# A minibinder against 6-carboxy-5,6,7,8-tetrahydropterin synthase

This site on 6-carboxy-5,6,7,8-tetrahydropterin synthase from Bacteroidota mixes nonpolar side chains with histidines, acidic residues and exposed backbone. A binder has to cover the greasy patches while compensating any polar group that it cuts off from water.

Target sequence: MIRITKIFTFETAHVLYNYDGKCKNMHGHSYKLFVTVKGKPIDDLNNPKNGMVVDFGDIKKIVKEEVVDVWDHAVLINALSPHKELGEDLERKGHKVIYCNYQPTCENMLYDIAEKIKKHLPQHVQLAYLKMHETENSYGEWFAEEN

Starting minibinder, 74 residues: QSPEERRRRAFNAQWFRAAQQVYANYLVRQWARENLGEAAAQSFLAAFLRYRAAHEGDGASEVEIYERFLRLVQ

Here is the predicted structure of the unmutated complex.
Amino acid sequence: MIRITKIFTFETAHVLYNYDGKCKNMHGHSYKLFVTVKGKPIDDLNNPKNGMVVDFGDIKKIVKEEVVDVWDHAVLINALSPHKELGEDLERKGHKVIYCNYQPTCENMLYDIAEKIKKHLPQHVQLAYLKMHETENSYGEWFAEEN
Amino acid sequence: QSPEERRRRAFNAQWFRAAQQVYANYLVRQWARENLGEAAAQSFLAAFLRYRAAHEGDGASEVEIYERFLRLVQ
């Protein structure tokens, strides 16, 4: 089994309802997402993907379409909170809003990302690991073996 | 830094500030509903917007301006 990793960046804002920290503001982050998949390299001389676990272009397409391009330059809003009205206000002003049904912490976003990616992977390829930086010095991780 | 990177940062700064203004307006309306009642929310927001316009040159963040405004009405 070999692991391969593709790295992505996107700009997303969020705000945490009822957060008790000193900064209760809407925060924009430059997220850096590491997506690690695992599998056995294809061993078939007649396969155009021979020698690959999976084509990096196919991983790129999945992650961009399901996560990165959806969330890029968006505000993530917990629609199960009073912030649903804030999301509507943002939309009226022309902002891109993505509604979710969870508090949009790095941790919960990682759970959501994992589910979105797993649905689209080829049967022979497994999502092994995610890492997502909120800042240069702060990140969350998701391990398939723990989930 | 590449020219592309500079443009992205400039766009993000402008976009983010506009979104923060929407958030401050939302906070003012929610405070007014909770403390003054639903009927007062729109006129209270109008008062905040006049206050914000008078303080645009101060360098304060949108939430700092909101917090200052609330101290005046308490």
């Amino acid at each position: 089994m070999i692991r391969i990793t593709k790295i992505f960046t996107f700009e997303t804002a969020h705000v945490l309802y009822n957060y008790d920290g000193k900064c209760k503001n809407m925060h924009g982050h430059s997220y850096k997402l590491f997506v690690t998949v695992k599998g056995k390299p294809i061993d078939d001389l007649n396969n155009p993907k021979n020698g690959m676990v999976v084509d990096f272009g196919d991983i790129k397409k999945i992650v961009k379409e399901e996560v990165v391009d959806v969330w890029d330059h968006a505000v993530l809003i917990n629609a199960l909170s009073p912030h649903k009205e804030l999301g509507e206000d943002l939309e009226r002003k022309g902002h891109k809003v993505i509604y979710c049904n969870y508090q949009p912490t790095c941790e919960n976003m990682l759970y959501d990302i994992a589910e979105k990616i797993k649905k689209h992977l080829p049967q022979h390829v497994q999502l092994a690991y995610l890492k997502m930086h909120e800042t240069e010095n702060s990140y969350g991780e998701w391990f398939a073996e723990e989930n | 830094q590449s020219p592309e990177e500079r443009r992205r940062r400039a766009f993000n700064a402008q976009w983010f500030r506009a979104a923060q203004q929407v958030y401050a307006n939302y906070l003012v309306r929610q405070w007014a509903r909770e403390n003054l009642g639903e009927a007062a929310a729109q006129s209270f927001l109008a008062a905040f917007l006049r206050y914000r316009a008078a303080h645009e040159g101060d360098g304060a963040s949108e939430v700092e301006i909101y917090e200052r405004f609330l101290r005046l009405v308490q």

Every structure and binding outcome here is a computer prediction rather than a measurement. The starting binder lays helix 1 across the target's strands, loops and a helix, with a small contribution from helix 3. Each candidate makes swaps in the incumbent, the best design so far, and is compared with it. Swaps lie in binder helix 1 unless stated otherwise.

## The strands and their neighbours

Candidate 1 swaps asparagine 12 to glutamate and, in helix 3, valine 63 to methionine. Asn12 hydrogen-bonds to target Glu11 and His73, while Val63 rests on target Asn25. The pair is flagged for a predicted affinity gain, and both swaps are carried forward.

Glu12 bonds to the backbone of target Gly28, and Met63 stays on target Asn25. Binder Arg7 now reaches target Glu11 and Ser30, and binder Arg8 meets target Gly28, although binder Trp15 loses several contacts. The longer methionine may fit the loop better, but neither swap is isolated here.

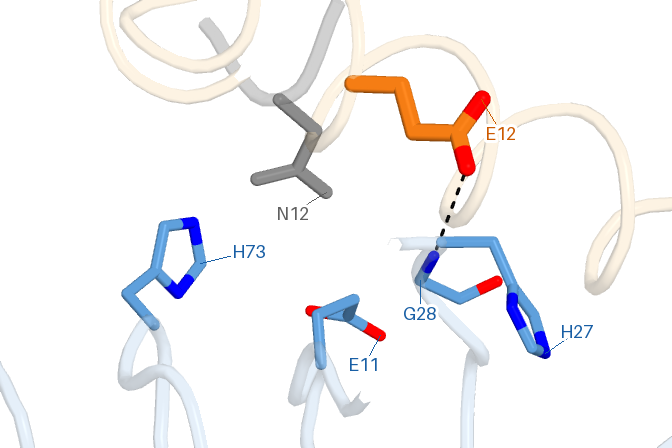
Asparagine 12 to glutamate near target Glu11, Gly28 and His73, with the old side chain gray, the new one orange and target residues blue. These views use one predicted model apiece and draw its polar contacts as dashes; the text goes by what most predictions agree on, which may be fewer bonds.

Candidate 2 swaps phenylalanine 11 to serine and valine 22 to lysine. Phe11 covers target Glu11, Thr12, Ala13, Gly28 and His73, and Val22 sits against target Asp89, Leu90 and Lys93. Introducing the pair sharply decreases predicted affinity, so the incumbent stays. The model finds no reliable placement for this binder. Losing the ring, forcing a charge against target Leu90 and Lys93, or both could be responsible.

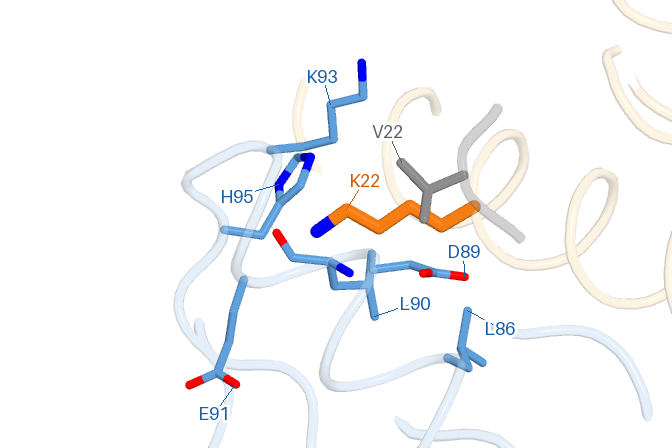
Valine 22 to lysine, with the variant laid onto the incumbent's pose, near target Asp89, Leu90 and Lys93.

Candidate 3 swaps glutamate 4 to arginine and, in helix 3, methionine 63 to phenylalanine. Glu4 touches target Thr135 near the like-charged Glu136, and Met63 touches target Asn25. In the model, the pair neither helps nor hurts binding and is not kept. Arg4 forms a salt bridge with target Glu136 and bonds to the Ser30 backbone, while Phe63 covers target Lys24 and Asn25. Arg4 also approaches target Lys32, so it may trade one repulsion for another.

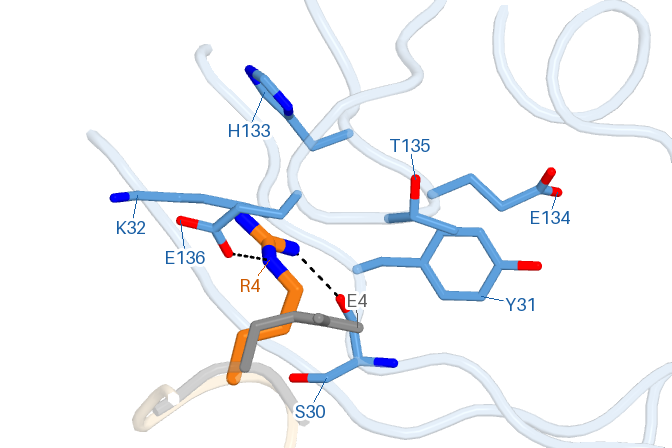
Glutamate 4 to arginine near target Ser30, Lys32, Thr135 and Glu136.

Candidate 4 swaps glutamine 14 to serine and phenylalanine 16 to tyrosine. Gln14 grazes target His73, and Phe16 lies on target Ala13, Met26 and His27. The prediction flags no real change in affinity, and the incumbent stands. Ser14 makes no lasting contact, while Tyr16 stays on target Met26 and His27 and bonds to the Met26 backbone. That bond may only repay the cost of taking the hydroxyl out of water.

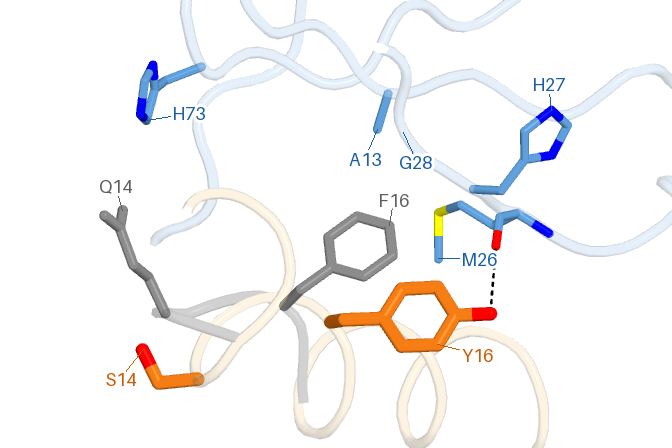
Phenylalanine 16 to tyrosine and glutamine 14 to serine near target Met26, His27 and His73.

## The acidic patches at target Glu11 and Glu85

Candidate 5 swaps glutamate 12 to lysine and tryptophan 15 to tyrosine. Glu12 bonds to the backbone of target Gly28, and Trp15 only brushes target His95. Introducing them decreases predicted affinity, and both are dropped. Lys12 pairs with target Glu11 and bonds to Ser30, while Tyr15 meets target His73 and bonds to its backbone. Binder Arg7 loses the very partners that Lys12 gains, so the new salt bridge may be merely a replacement. The smaller ring may also carry a cost.

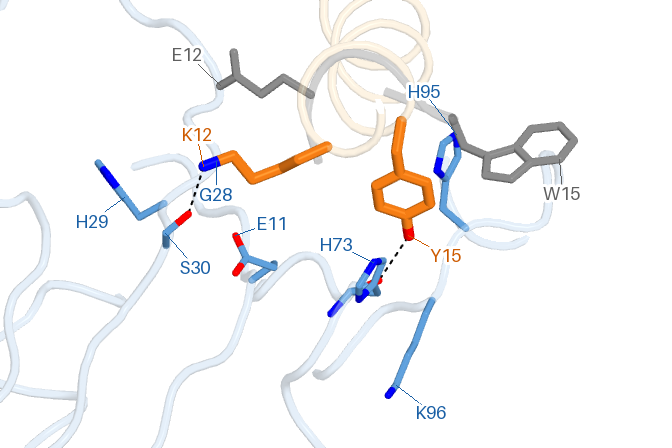
Tryptophan 15 to tyrosine and glutamate 12 to lysine near target Glu11, Ser30, His73 and His95.

Candidate 6 swaps arginine 7 to tyrosine and arginine 8 to threonine. Arg7 makes a salt bridge to target Glu11 and a hydrogen bond to Ser30, while Arg8 lies along target Gly28 and His29. In the model, the pair hurts binding and is set aside. Neither new residue holds on to the target, and binder Glu12 loses its backbone bond, though binder Trp15 regains contacts. Long, positive side chains probably suit this acidic edge better.

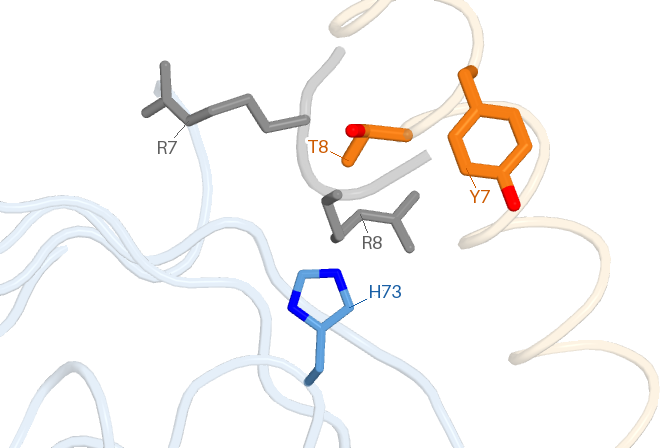
Arginine 7 to tyrosine and arginine 8 to threonine, with the old binder laid onto the new pose and target His73 drawn.

Candidate 7 swaps serine 2 to arginine and arginine 29 to tyrosine. Ser2 skims target Glu136, and Arg29 forms salt bridges with target Glu85 and Asp89. The pair is flagged for a predicted affinity loss, leaving the incumbent in place. Neither replacement finds a stable partner, and binder Arg7 and Arg8 lose contacts. A likely contributor is that neutral tyrosine cannot complement the two carboxylates.

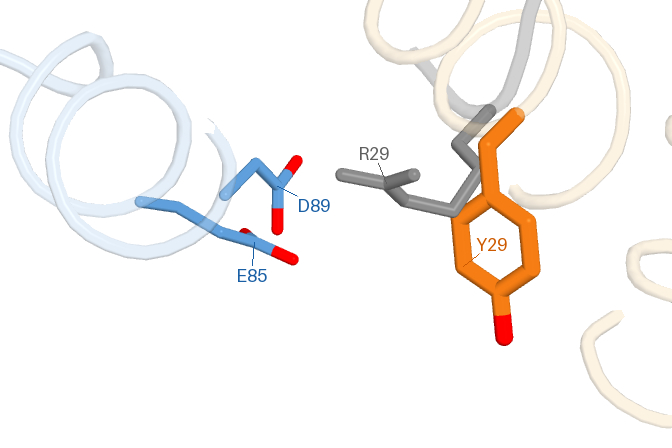
Arginine 29 to tyrosine near target Glu85 and Asp89.

## The surface around target His95

Candidate 8 swaps alanine 19 to tyrosine and arginine 33 to tyrosine. Ala19 touches target His95, and Arg33 forms a salt bridge with target Glu85. Introducing the tyrosines decreases predicted affinity, so neither is kept. Tyr19 reaches target Ala13, Met26, Val75 and His95, but Tyr33 scarcely meets target Glu85, and binder Arg7, Arg8 and Glu12 shed contacts. The bulky ring at 19 may shift the helix, though its effect cannot be separated from the swap at 33.

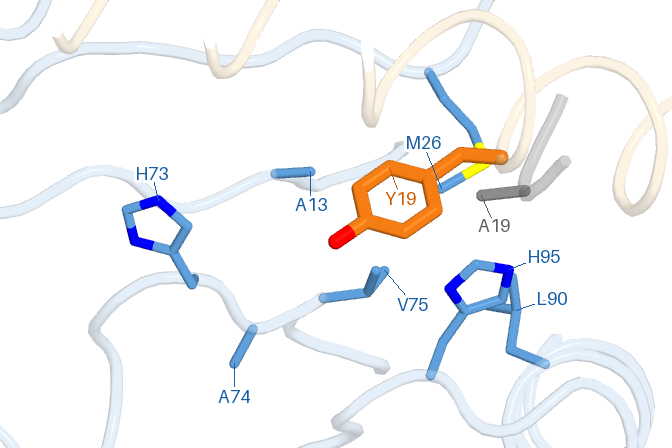
Alanine 19 to tyrosine near target Ala13, Met26, Val75 and His95.

Candidate 9 swaps alanine 18 to glutamine. Ala18 has only glancing contact with target His95. The swap neither helps nor hurts modelled binding and is not adopted. Gln18 lies against that histidine and hydrogen-bonds to it, but ordering a flexible side chain may cost as much as the bond returns.

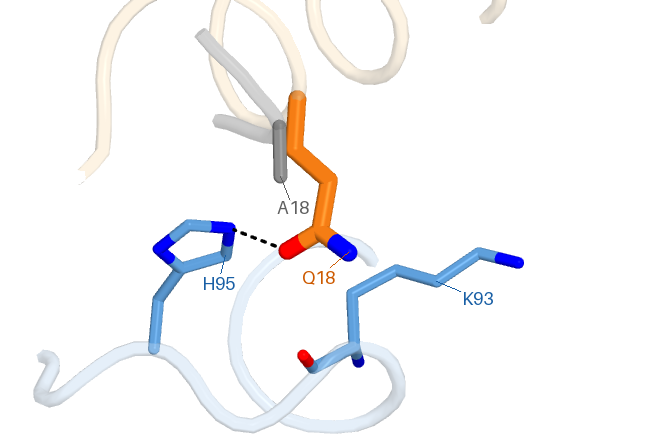
Alanine 18 to glutamine near target Lys93 and His95.

Candidate 10 swaps phenylalanine 16 to isoleucine and alanine 18 to glutamate. Phe16 covers target Ala13, Met26 and His27, and Ala18 grazes target His95. The prediction flags essentially unchanged affinity, so the incumbent remains. Both new side chains touch the target only lightly, binder Arg7 and Arg8 lose contacts, and binder Trp15 gains target Ala13. The contacts do not explain why these losses are tolerated.

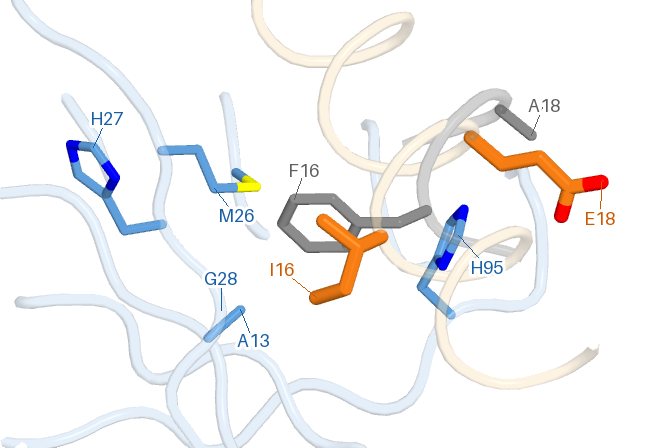
Phenylalanine 16 to isoleucine and alanine 18 to glutamate near target Ala13, Met26, His27 and His95.

Candidate 11 swaps alanine 19 to isoleucine and, in helix 2, phenylalanine 44 to leucine. Ala19 touches target His95, while Phe44 has no regular target partner. Introducing the pair increases predicted affinity, and this becomes the incumbent.

Ile19 nestles among target Met26, Val75, Leu90 and His95, and Leu44 stays off the interface. Binder Trp15 gains target Thr12, binder Arg7 and Arg8 lose contacts, and binder Glu12 now lies against target Glu11. A compact, branched hydrocarbon plausibly suits the largely nonpolar hollow at 19, although Leu44 could contribute through the binder's fold.

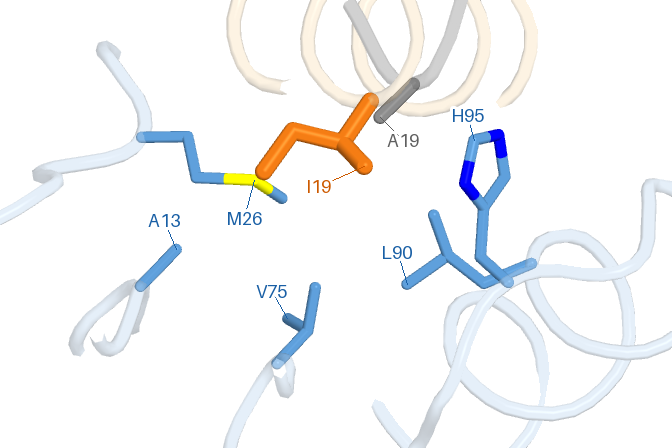
Alanine 19 to isoleucine near target Met26, Val75, Leu90 and His95.

Candidate 12 swaps tryptophan 15 to glutamine and valine 22 to histidine. Trp15 spans target Thr12, Ala13, His73 and Ala74, and Val22 meets target Asp89, Leu90 and Lys93. In the model, the pair hurts binding severely and is rejected. No dependable bound arrangement emerges. Both swaps put polar groups where nonpolar surface meets the target, so either could be the cause.

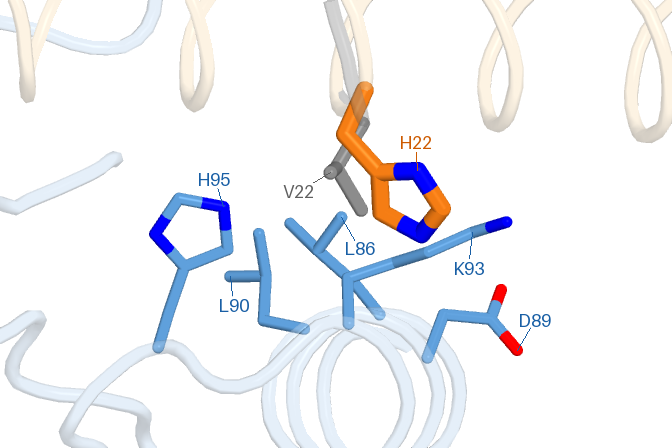
Valine 22 to histidine near target Leu86, Asp89, Leu90 and Lys93.

## Target Gly28, His73 and the margins

Candidate 13 swaps phenylalanine 16 to isoleucine and arginine 33 to histidine. Phe16 rests on target Met26, His27 and Gly28, and Arg33 pairs with target Glu85. The flag is for no predicted change in affinity, and the incumbent holds. Ile16 just reaches target Ala13 and Gly28, His33 has no stable partner, and binder Trp15 adds target Glu11. Neither the ring at 16 nor the salt bridge at 33 appears essential.

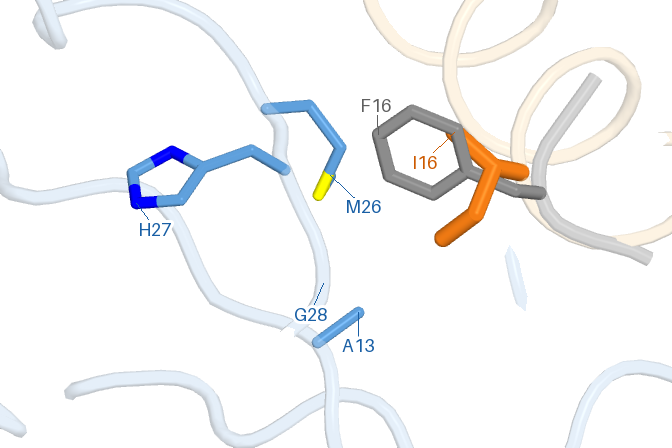
Phenylalanine 16 to isoleucine near target Ala13, Met26, His27 and Gly28.

Candidate 14 swaps phenylalanine 11 to methionine. In this incumbent, Phe11 touches only target His73. Introducing methionine leaves predicted affinity about the same, and the swap is not kept. Met11 makes no persistent contact, which suggests that the ring adds little in this pose.

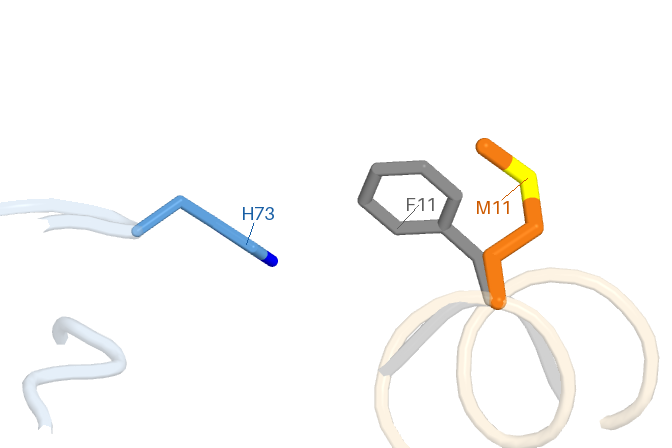
Phenylalanine 11 to methionine near target His73.

Candidate 15 swaps glutamate 12 to asparagine, the starting residue. Glu12 lies against target His73 and the like-charged Glu11. The swap helps modelled binding and is carried forward. Asn12 still touches target Glu11 and hydrogen-bonds to His73, so the neutral amide probably relieves repulsion while adding a polar partner. This hints that Met63 drives the gain in candidate 1, although glutamate has different contacts there.

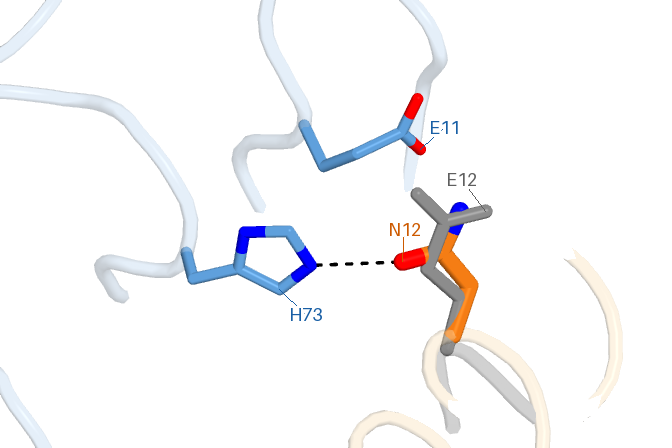
Glutamate 12 to asparagine near target Glu11 and His73.

Candidate 16 swaps asparagine 25 to aspartate. Binder Asn25 has no consistent contact with the target. The prediction flags no appreciable effect on affinity, and the incumbent stays. Asp25 also lacks a partner, so its charge is probably too distant to matter.

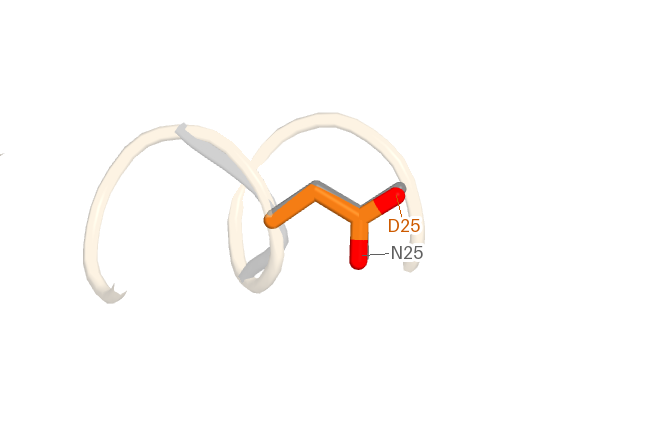
Asparagine 25 to aspartate, with no target residue close enough to draw.

## The whole interface

The best design is candidate 15, which is predicted to bind far better than the start. It carries alanine 19 to isoleucine, phenylalanine 44 to leucine and valine 63 to methionine.

Final sequence: QSPEERRRRAFNAQWFRAIQQVYANYLVRQWARENLGEAAAQSLLAAFLRYRAAHEGDGASEMEIYERFLRLVQ

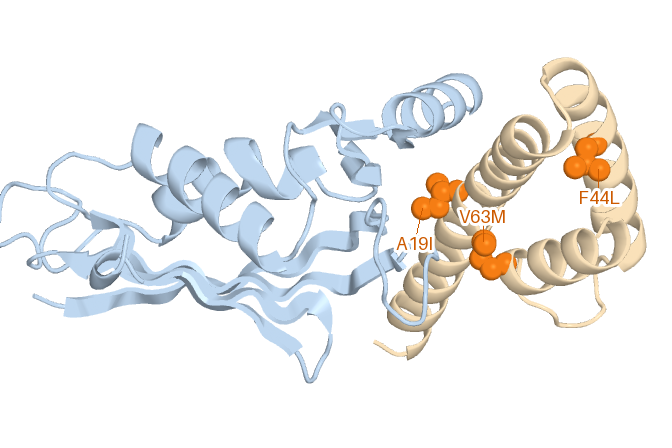
The final complex, with the target pale blue, the binder pale orange and side chains that differ from the start as orange spheres.

The predictions favor a nonpolar stripe along binder helix 1: broad Trp15 on the target strands, branched Ile19 between target Met26, Val75 and Leu90, and small Val22 against the target helix. Binder Met63 adds contact with target Asn25. The evidence for each comes from paired swaps. Binder Tyr23 and Tyr26 combine packing with bonds to the target backbone, and binder Gln30 bonds to target Glu85, but these three are untested.

Around that stripe, the predictions favor neutral Asn12 beside target Glu11 and positive Arg29 facing target Glu85 and Asp89. Binder positions 14, 16, 18 and 25 tolerate the swaps tried, and extra hydrogen bonds at 16 and 18 bring no predicted gain. The changes to avoid, judging mostly from paired swaps, are polar replacements at 15 and 22, a bulky ring at 19, loss of the charge at 29, removal of Arg7 and Arg8 while they engage the target, and a carboxylate pressed against target Glu11.